Interviewer: A methionine sits on one of the target's helices, offering a flexible, greasy side chain close to two histidines. The target is a DUF2218 domain-containing protein from Roseateles, and the binder is a nanobody, numbered sequentially along its chain.

Target: MFTAQSHISTERADAFLFKLCKHFGRKVPVQFDASQGEVQFDAGLCRMQSQDGRLLFTCSATDRDSALMLTRIIDGHMAMLMKQPDLSLDWQWGSTDSPAAAGAFVPR

Starting nanobody: QVQLVESGGGLVQAGGSLRLSCAASGFTSRIVNMAWYRQAPGKEREWVAAIFVFSDSIKYADSVKGRFTISRDNAKNTVYLQMNSLKPEDTAVYYCYVRSLRHYWGQGTQVTVSA

Structure prediction before any mutation:
């Protein structure tokens, strides 16, 4: 199981959570309320939590390429909401994953 | 080898139309989103339109809503920008952008709208 986490600090955390969940829910199963969301992608799972002016993300999948692609999907949609289509969040990978997950996972 | 090739720019009178194309090739991973940006002389590059492939969502900058249409040909990995009712303020170099595992930019195509 490969797991990546990220966050963004914003006063719009609740609004972004709602928009992301509505957006993804057009295509995949989503369950959410005012402060939490869960998106069931074909390739894995992404959870969102808004708390104290932060929007937290956790993406997980059974294989590395799927987990990495989930992070890119979140990056792309956050880029849309922030009107910076080339934006990428800073992702932290689980300590039990491959050595590449130690904060230098994404090759360029 | 990833390549983005823009075409379709040119000179057009105000009120006219142009269609930009961006042929994307060499991708080995899923495409997350595709977009058009533009940069006018002396201004910062600005977003114009985007397609988010996973969600089939399309977004436009306020300045082009109702006049521009972004579309995609999945079979050819080509993205288009149909620009109608063009105004002199639309004059800019238009850049194709693709997000996959990395960010990719095209070389740009000039659009000039004369009064």
């Amino acid at each position: 199981m490969f797991t990546a986490q990220s966050h963004i600090s914003t006063e719009r955390a609740d609004a972004f959570l709602f928009k992301l969940c509505k957006h993804f829910g057009r295509k995949v199963p989503v369950q959410f309320d005012a402060s939490q969301g869960e998106v069931q992608f074909d390739a894995g799972l992404c959870r969102m939590q808004s708390q104290d002016g932060r929007l937290l993300f956790t993406c997980s999948a059974t294989d590395r390429d799927s987990a990495l692609m989930l992070t890119r999907i979140i990056d792309g949609h956050m880029a849309m909401l922030m009107k910076q289509p080339d934006l990428s969040l800073d992702w932290q990978w689980g300590s039990t994953d491959s050595p590449a997950a130690a904060g230098a996972f994404v090759p360029r | 080898q990833v390549q983005l090739v823009e075409s379709g720019g040119g000179l057009v009178q105000a009120g006219g139309s142009l269609r930009l194309s961006c042929a994307a090739s060499g991708f080995t991973s899923r495409i997350v989103n595709m977009a058009w940006y533009r940069q006018a002389p002396g201004k910062e590059r600005e977003w114009v339109a985007a397609i988010f492939v996973f969600s089939d969502s399309i977004k436009y900058a306020d300045s082009v809503k109702g006049r521009f249409t972004i579309s995609r040909d999945n079979a050819k990995n080509t993205v288009y920008l149909q620009m109608n009712s063009l105004k002199p303020e639309d004059t800019a170099v238009y850049y194709c952008y693709v997000r996959s595992l990395r960010h990719y930019w095209g070389q740009g195509t000039q659009v000039t709208v004369s009064a």

Designer: That methionine is M80. All structures and outcomes here are computed, not measured.

Interviewer: Take F52I+S55A, in CDR2. F52 lies against target G76, H77 and M80, while S55 hydrogen-bonds to H23 and H77. Is the mutant predicted to hold on as well as before?

Designer: Yes, and even better, making it the best design so far. I52 keeps target H77 and M80, and A55 touches K27. Compact nonpolar side chains may suit this patch, despite losing the serine's bonds and binder D56's salt bridge to target K27.

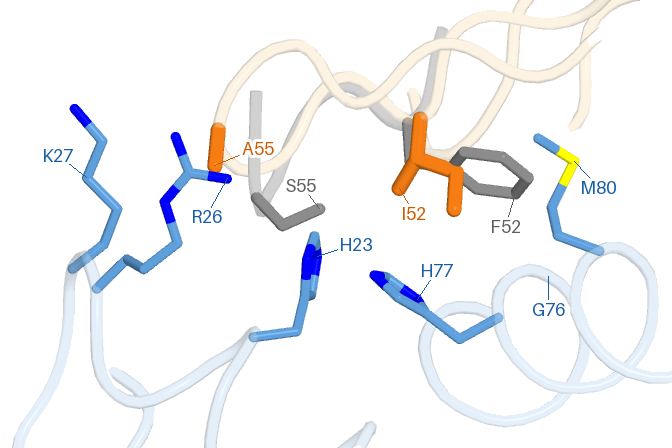
F52I+S55A near target H23, K27, H77 and M80, with old side chains gray, new ones orange and target residues blue. Each close-up shows one of several predicted models, with close polar atoms joined by dashes; the text counts only contacts that most of the models share.

Interviewer: In N33D+F54I+L101I, N33 touches target G76; F54 contacts H23, F24, K27 and V28; and L101 meets L68, M69 and R72. How does predicted affinity change?

Designer: It falls steeply, with no reliable pose. Losing the ring beside target F24 may matter, but the three substitutions can't be separated.

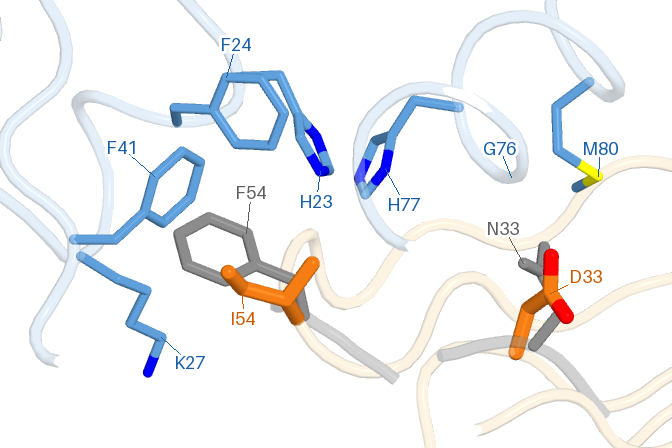
F54I+N33D laid onto the earlier pose, near target F24, K27 and G76.

Interviewer: N33H+F54P+S57Y changes two of those positions, plus S57, which grazes target H23 and R26. Is it a worse binder?

Designer: Yes, far worse in the prediction, and its placement is uncertain. Proline removes the ring and constrains the backbone, possibly distorting CDR2.

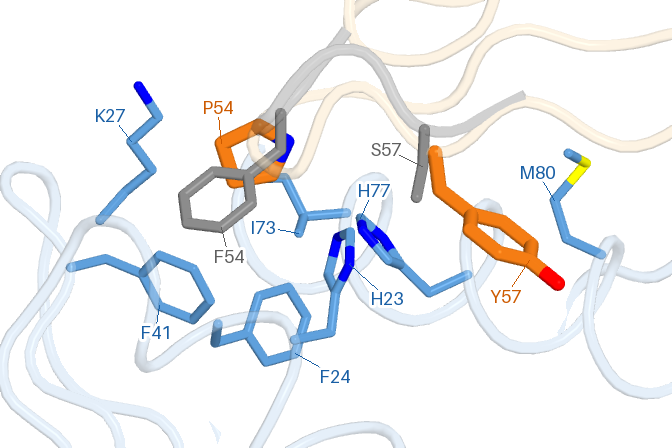
F54P+S57Y laid onto the earlier pose, near target H23, F24 and M80.

Interviewer: V32I+F54A pairs position 54 with CDR1's V32, which rests on target R72 and I73. Does the modelled grip weaken or strengthen?

Designer: It weakens greatly, and no convincing complex forms. Alanine may leave a hollow beside target F24, or isoleucine may crowd the helix.

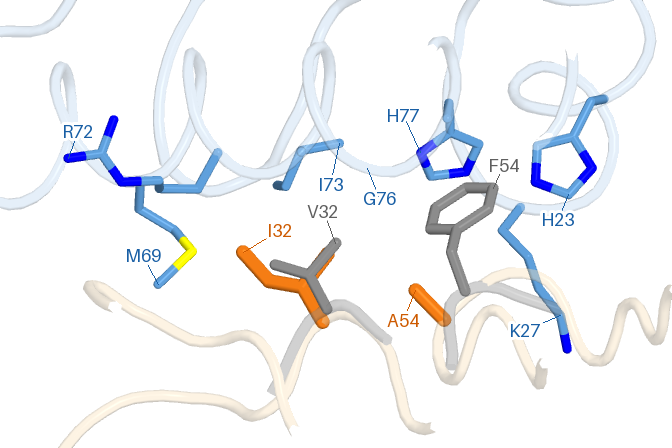
F54A+V32I laid onto the earlier pose, near target K27, R72 and I73.

Interviewer: Suppose I'm considering ordering I52F+A55F+S100G. I52 contacts target H77 and M80, A55 touches K27, and CDR3's S100 brushes M69 and R72. Better or worse?

Designer: Worse; predicted binding drops. F52 keeps the same partners, and F55 reaches target F24, K27, V28, F41 and H77. But binder F54 loses target F24, and binder R30 and W47 lose contacts too, so the added bulk may displace existing packing.

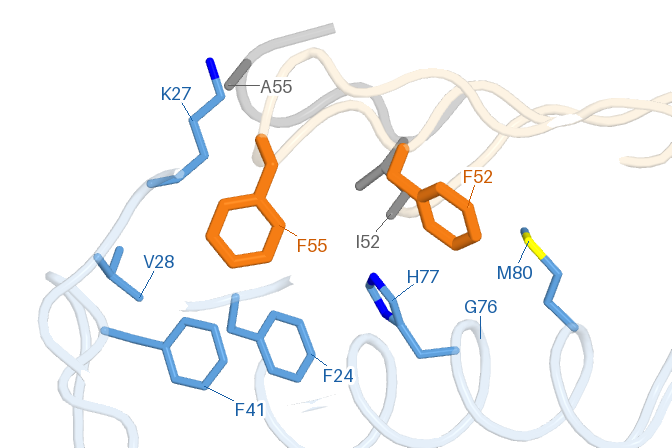
A55F+I52F near target F24, H77 and M80, with the old binder laid onto the new pose.

Interviewer: I52Q+F54Q+S100R replaces the side chains facing target M80, F24 and M69, respectively. Is predicted binding up, down or flat?

Designer: Far down, without a dependable pose. Glutamine's polar amide is probably a poor substitute against those greasy surfaces, though the arginine could contribute.

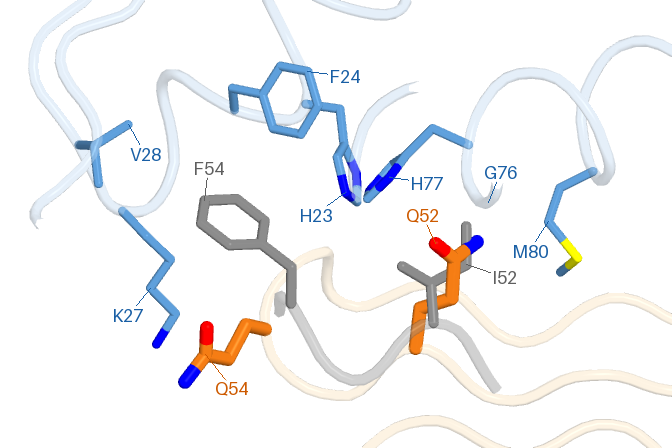
F54Q+I52Q laid onto the earlier pose, near target F24, H77 and M80.

Interviewer: V32D+L101Q alters the valine on target R72 and I73 and the CDR3 leucine on L68 and M69. Does it hold on as well?

Designer: No, it is predicted to hold far less well, and its position is unresolved. Both substitutions put water-loving groups where hydrocarbon meets the helix, a likely cost.

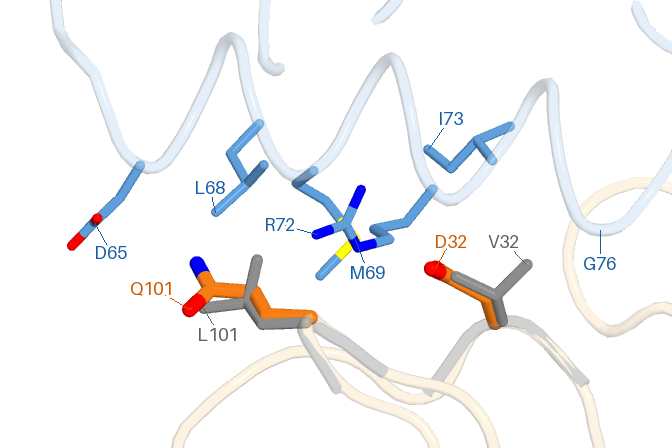
V32D+L101Q laid onto the earlier pose, near target L68, M69, R72 and I73.

Interviewer: What happens to predicted affinity with I52Q+A55R+L101S? The old residues touch target H77 and M80, K27, and L68 and M69, respectively.

Designer: It falls sharply, with no trustworthy pose. Two greasy side chains are gone, and arginine near target K27 could add repulsion.

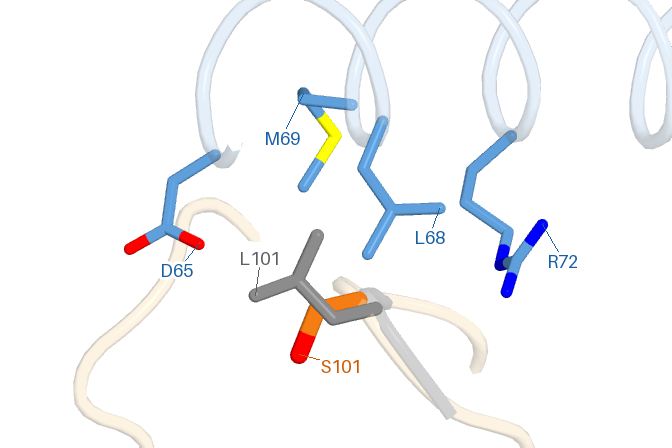
L101S laid onto the earlier pose, near target L68, M69 and R72.

Interviewer: D56G changes a CDR2 residue that now has no steady target contact. Is that a worse binder?

Designer: No, it is predicted to bind better and becomes the best design so far. G56 has no steady contact either, and binder A55 loses target K27, so contacts don't explain the gain. Glycine may let the loop turn more comfortably.

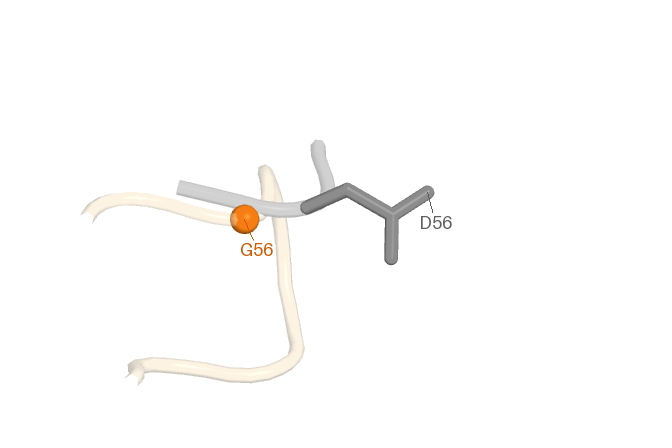
D56G, with no target residue close enough to draw.

Interviewer: CDR3's H103 lies against target D86 and hydrogen-bonds to S88. Does H103S weaken or strengthen the grip?

Designer: It greatly weakens the predicted grip, leaving the pose uncertain. Serine can hydrogen-bond, but is probably too short to reach that target loop.

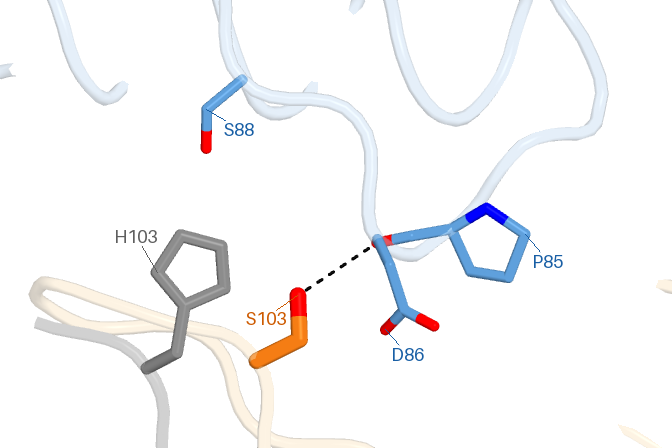
H103S near target P85, D86 and S88.

Interviewer: Would R30F+A50V be a better or worse order? CDR1's R30 leans on target M69 and I73, and CDR2's A50 on M80 and P85.

Designer: Much worse by prediction, with no settled pose. A rigid ring may fit less well than arginine's flexible stem, or valine may overfill alanine's space.

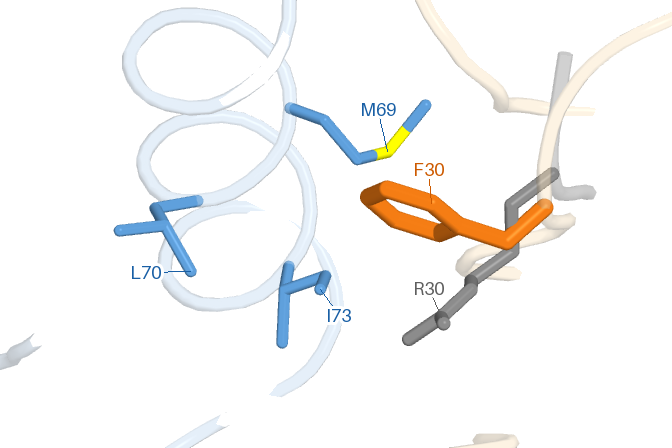
R30F laid onto the earlier pose, near target M69, L70 and I73.

Interviewer: R30K+F54V+K59N changes that arginine, the ring among target H23, F24, K27, V28, F41 and H77, and a lysine resting on M80. Up, down or flat?

Designer: Predicted binding is far down. K30 keeps only target M69, V54 merely grazes K27, I73 and H77, and N59 hardly reaches M80. Binder Y97 and R99 also lose contacts, suggesting that smaller side chains loosen the whole interface.

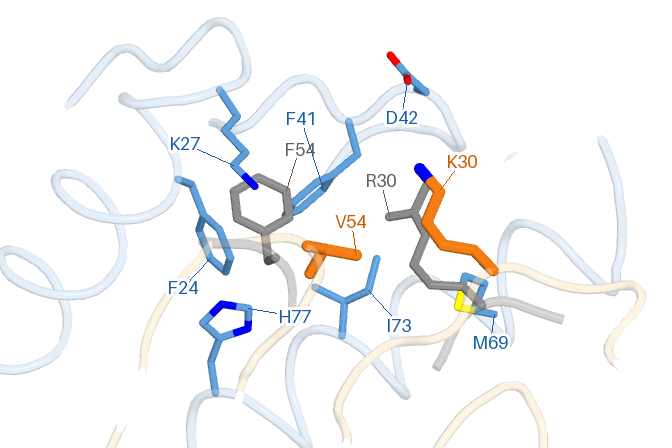
F54V+R30K near target F24, K27, M69 and I73.

Interviewer: V32E changes only the valine on target R72 and I73. Does it hold on as well?

Designer: No, far less well in the prediction, with no credible pose. Although target R72 offers an opposite charge, burying a carboxylate beside I73 probably costs more than pairing could repay.

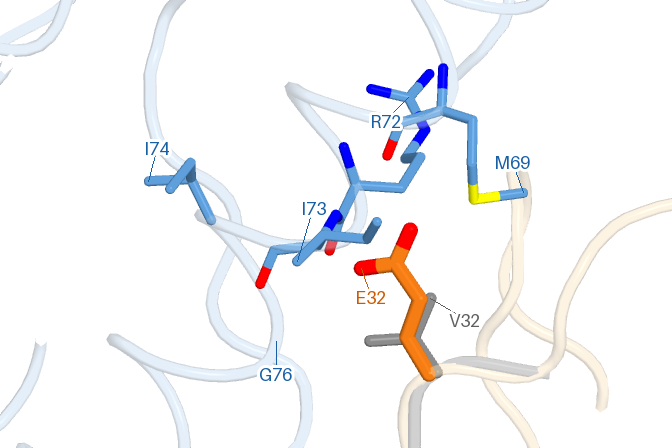
V32E laid onto the earlier pose, near target R72 and I73.

Interviewer: In R30G+Y97H+S100W, R30 touches target M69 and I73, CDR3's Y97 lies on P85 and D86, and S100 skims M69 and R72. How does predicted affinity respond?

Designer: It falls a long way, and the binder can't be placed reliably. Lost packing at 30 or 97, or crowding by tryptophan, could each be responsible.

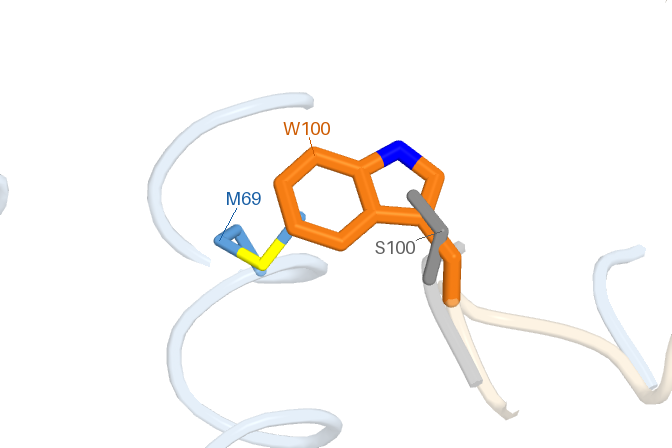
S100W laid onto the earlier pose, near target M69.

Interviewer: CDR3's R99 rests on target D75 and G76, and hydrogen-bonds to S88 and the backbone of P85 and L87. Is R99T a worse binder?

Designer: Yes, predicted to be far worse, with no clear pose. Arginine spans helix and loop while donating hydrogen bonds, which short threonine presumably cannot match.

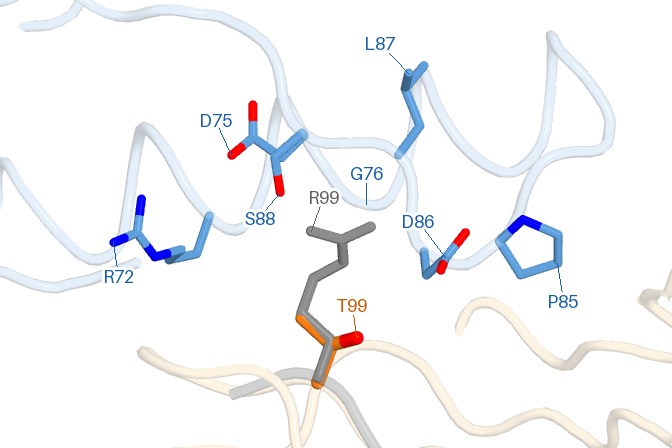
R99T laid onto the earlier pose, near target D75, P85, L87 and S88.

Interviewer: Y97N replaces the ring on target P85 and D86. Weaker grip or stronger?

Designer: Much weaker, as modelled. N97 makes no steady contact, and binder N33 and Y37 lose hydrogen bonds to the backbone of target P85 and D86. The ring seems to seat that loop for its neighbours.

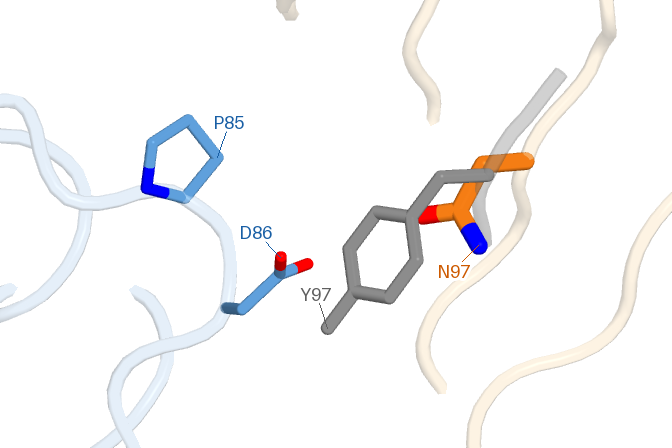
Y97N near target P85 and D86.

Interviewer: What about ordering R30T+V32F+I52R? The CDR1 pair covers target M69, R72 and I73, while I52 meets G76, H77 and M80.

Designer: Predicted binding drops heavily, and the pose is unreliable. Phenylalanine may be too large at 32, and arginine brings charge onto a largely nonpolar patch.

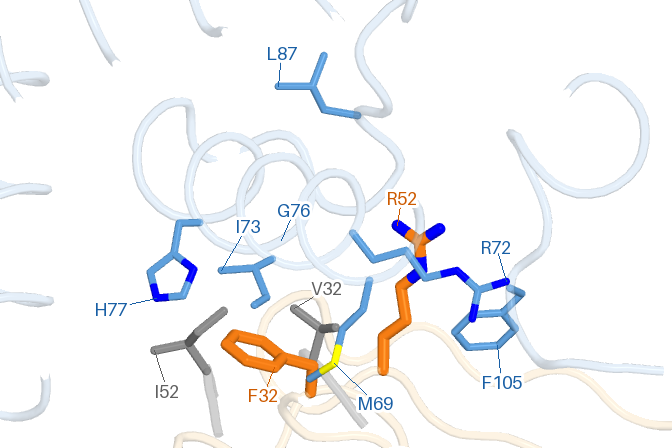
V32F+I52R near target R72, I73, G76 and H77.

Interviewer: In A55F+S57W+H103K, A55 now grazes target H23 and R26, S57 brushes H23 and M80, and H103 engages D86 and S88. Up, down or flat?

Designer: Predicted binding is up, giving a new best design so far. F55 packs against target H23, F24, K27 and H77, and W57 against H23, H77, M80 and L81. K103 keeps the bond to target S88 and adds a salt bridge and backbone hydrogen bond with D86. Filled space and charge pairing plausibly help, but no substitution can take sole credit.

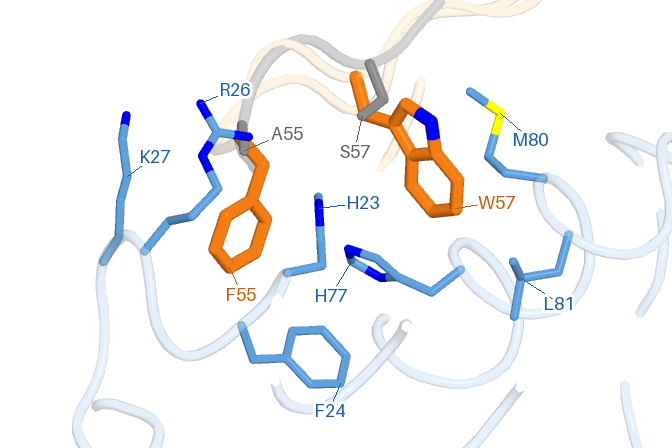
A55F+S57W near target H23, F24, H77, M80 and L81.

Interviewer: I52F alone swaps the side chain on target G76, H77 and M80. Does the mutant hold on as well?

Designer: No, it is predicted to hold far less well. F52 has the same partners, but binder W47 loses target K83, binder A50 loses P85, and binder Y37's backbone partner shifts from D86 to P85. The ring may nudge the binder out of register, which could also explain why the earlier mutant with I52F+A55F fares poorly.

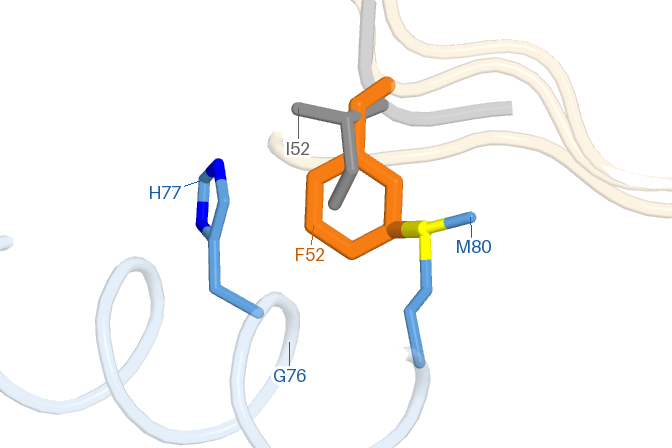
I52F near target G76, H77 and M80.

Interviewer: Which design comes out best overall?

Designer: The one carrying F52I+S55F+D56G+S57W+H103K relative to the start. It is predicted to bind far better, with a confidently modelled interface.

Final nanobody: QVQLVESGGGLVQAGGSLRLSCAASGFTSRIVNMAWYRQAPGKEREWVAAIIVFFGWIKYADSVKGRFTISRDNAKNTVYLQMNSLKPEDTAVYYCYVRSLRKYWGQGTQVTVSA

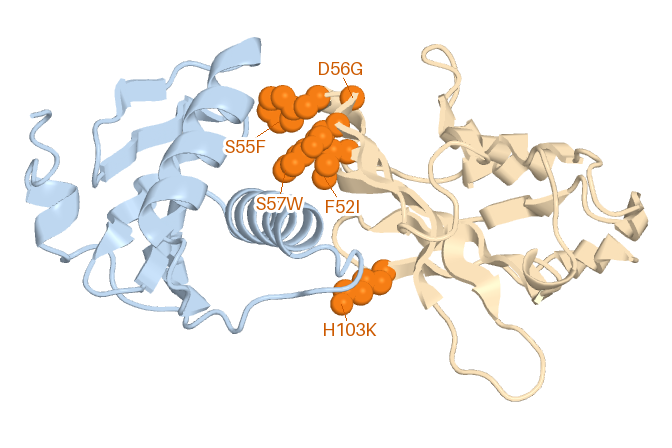
The final complex, with the target pale blue, the binder pale orange and side chains that differ from the start as orange spheres.

Interviewer: So what does this target want?

Designer: Around target H23, F24, H77 and M80, the predictions favor nonpolar CDR2 packing: isoleucine at 52, aromatics at 55 and 57, and glycine at 56. Every mutant replacing binder F54 does badly, though always alongside other substitutions, and in the final design that residue contacts only target K27. Along target L68 to I73, they favor keeping the binder's greasy V32 and L101.

The target loop from P85 to S88 favors reach and hydrogen bonding: tyrosine at 97, arginine at 99, and histidine or lysine at 103. The predictions argue against shortening those three side chains, putting an acid at 32, or restoring phenylalanine at 52.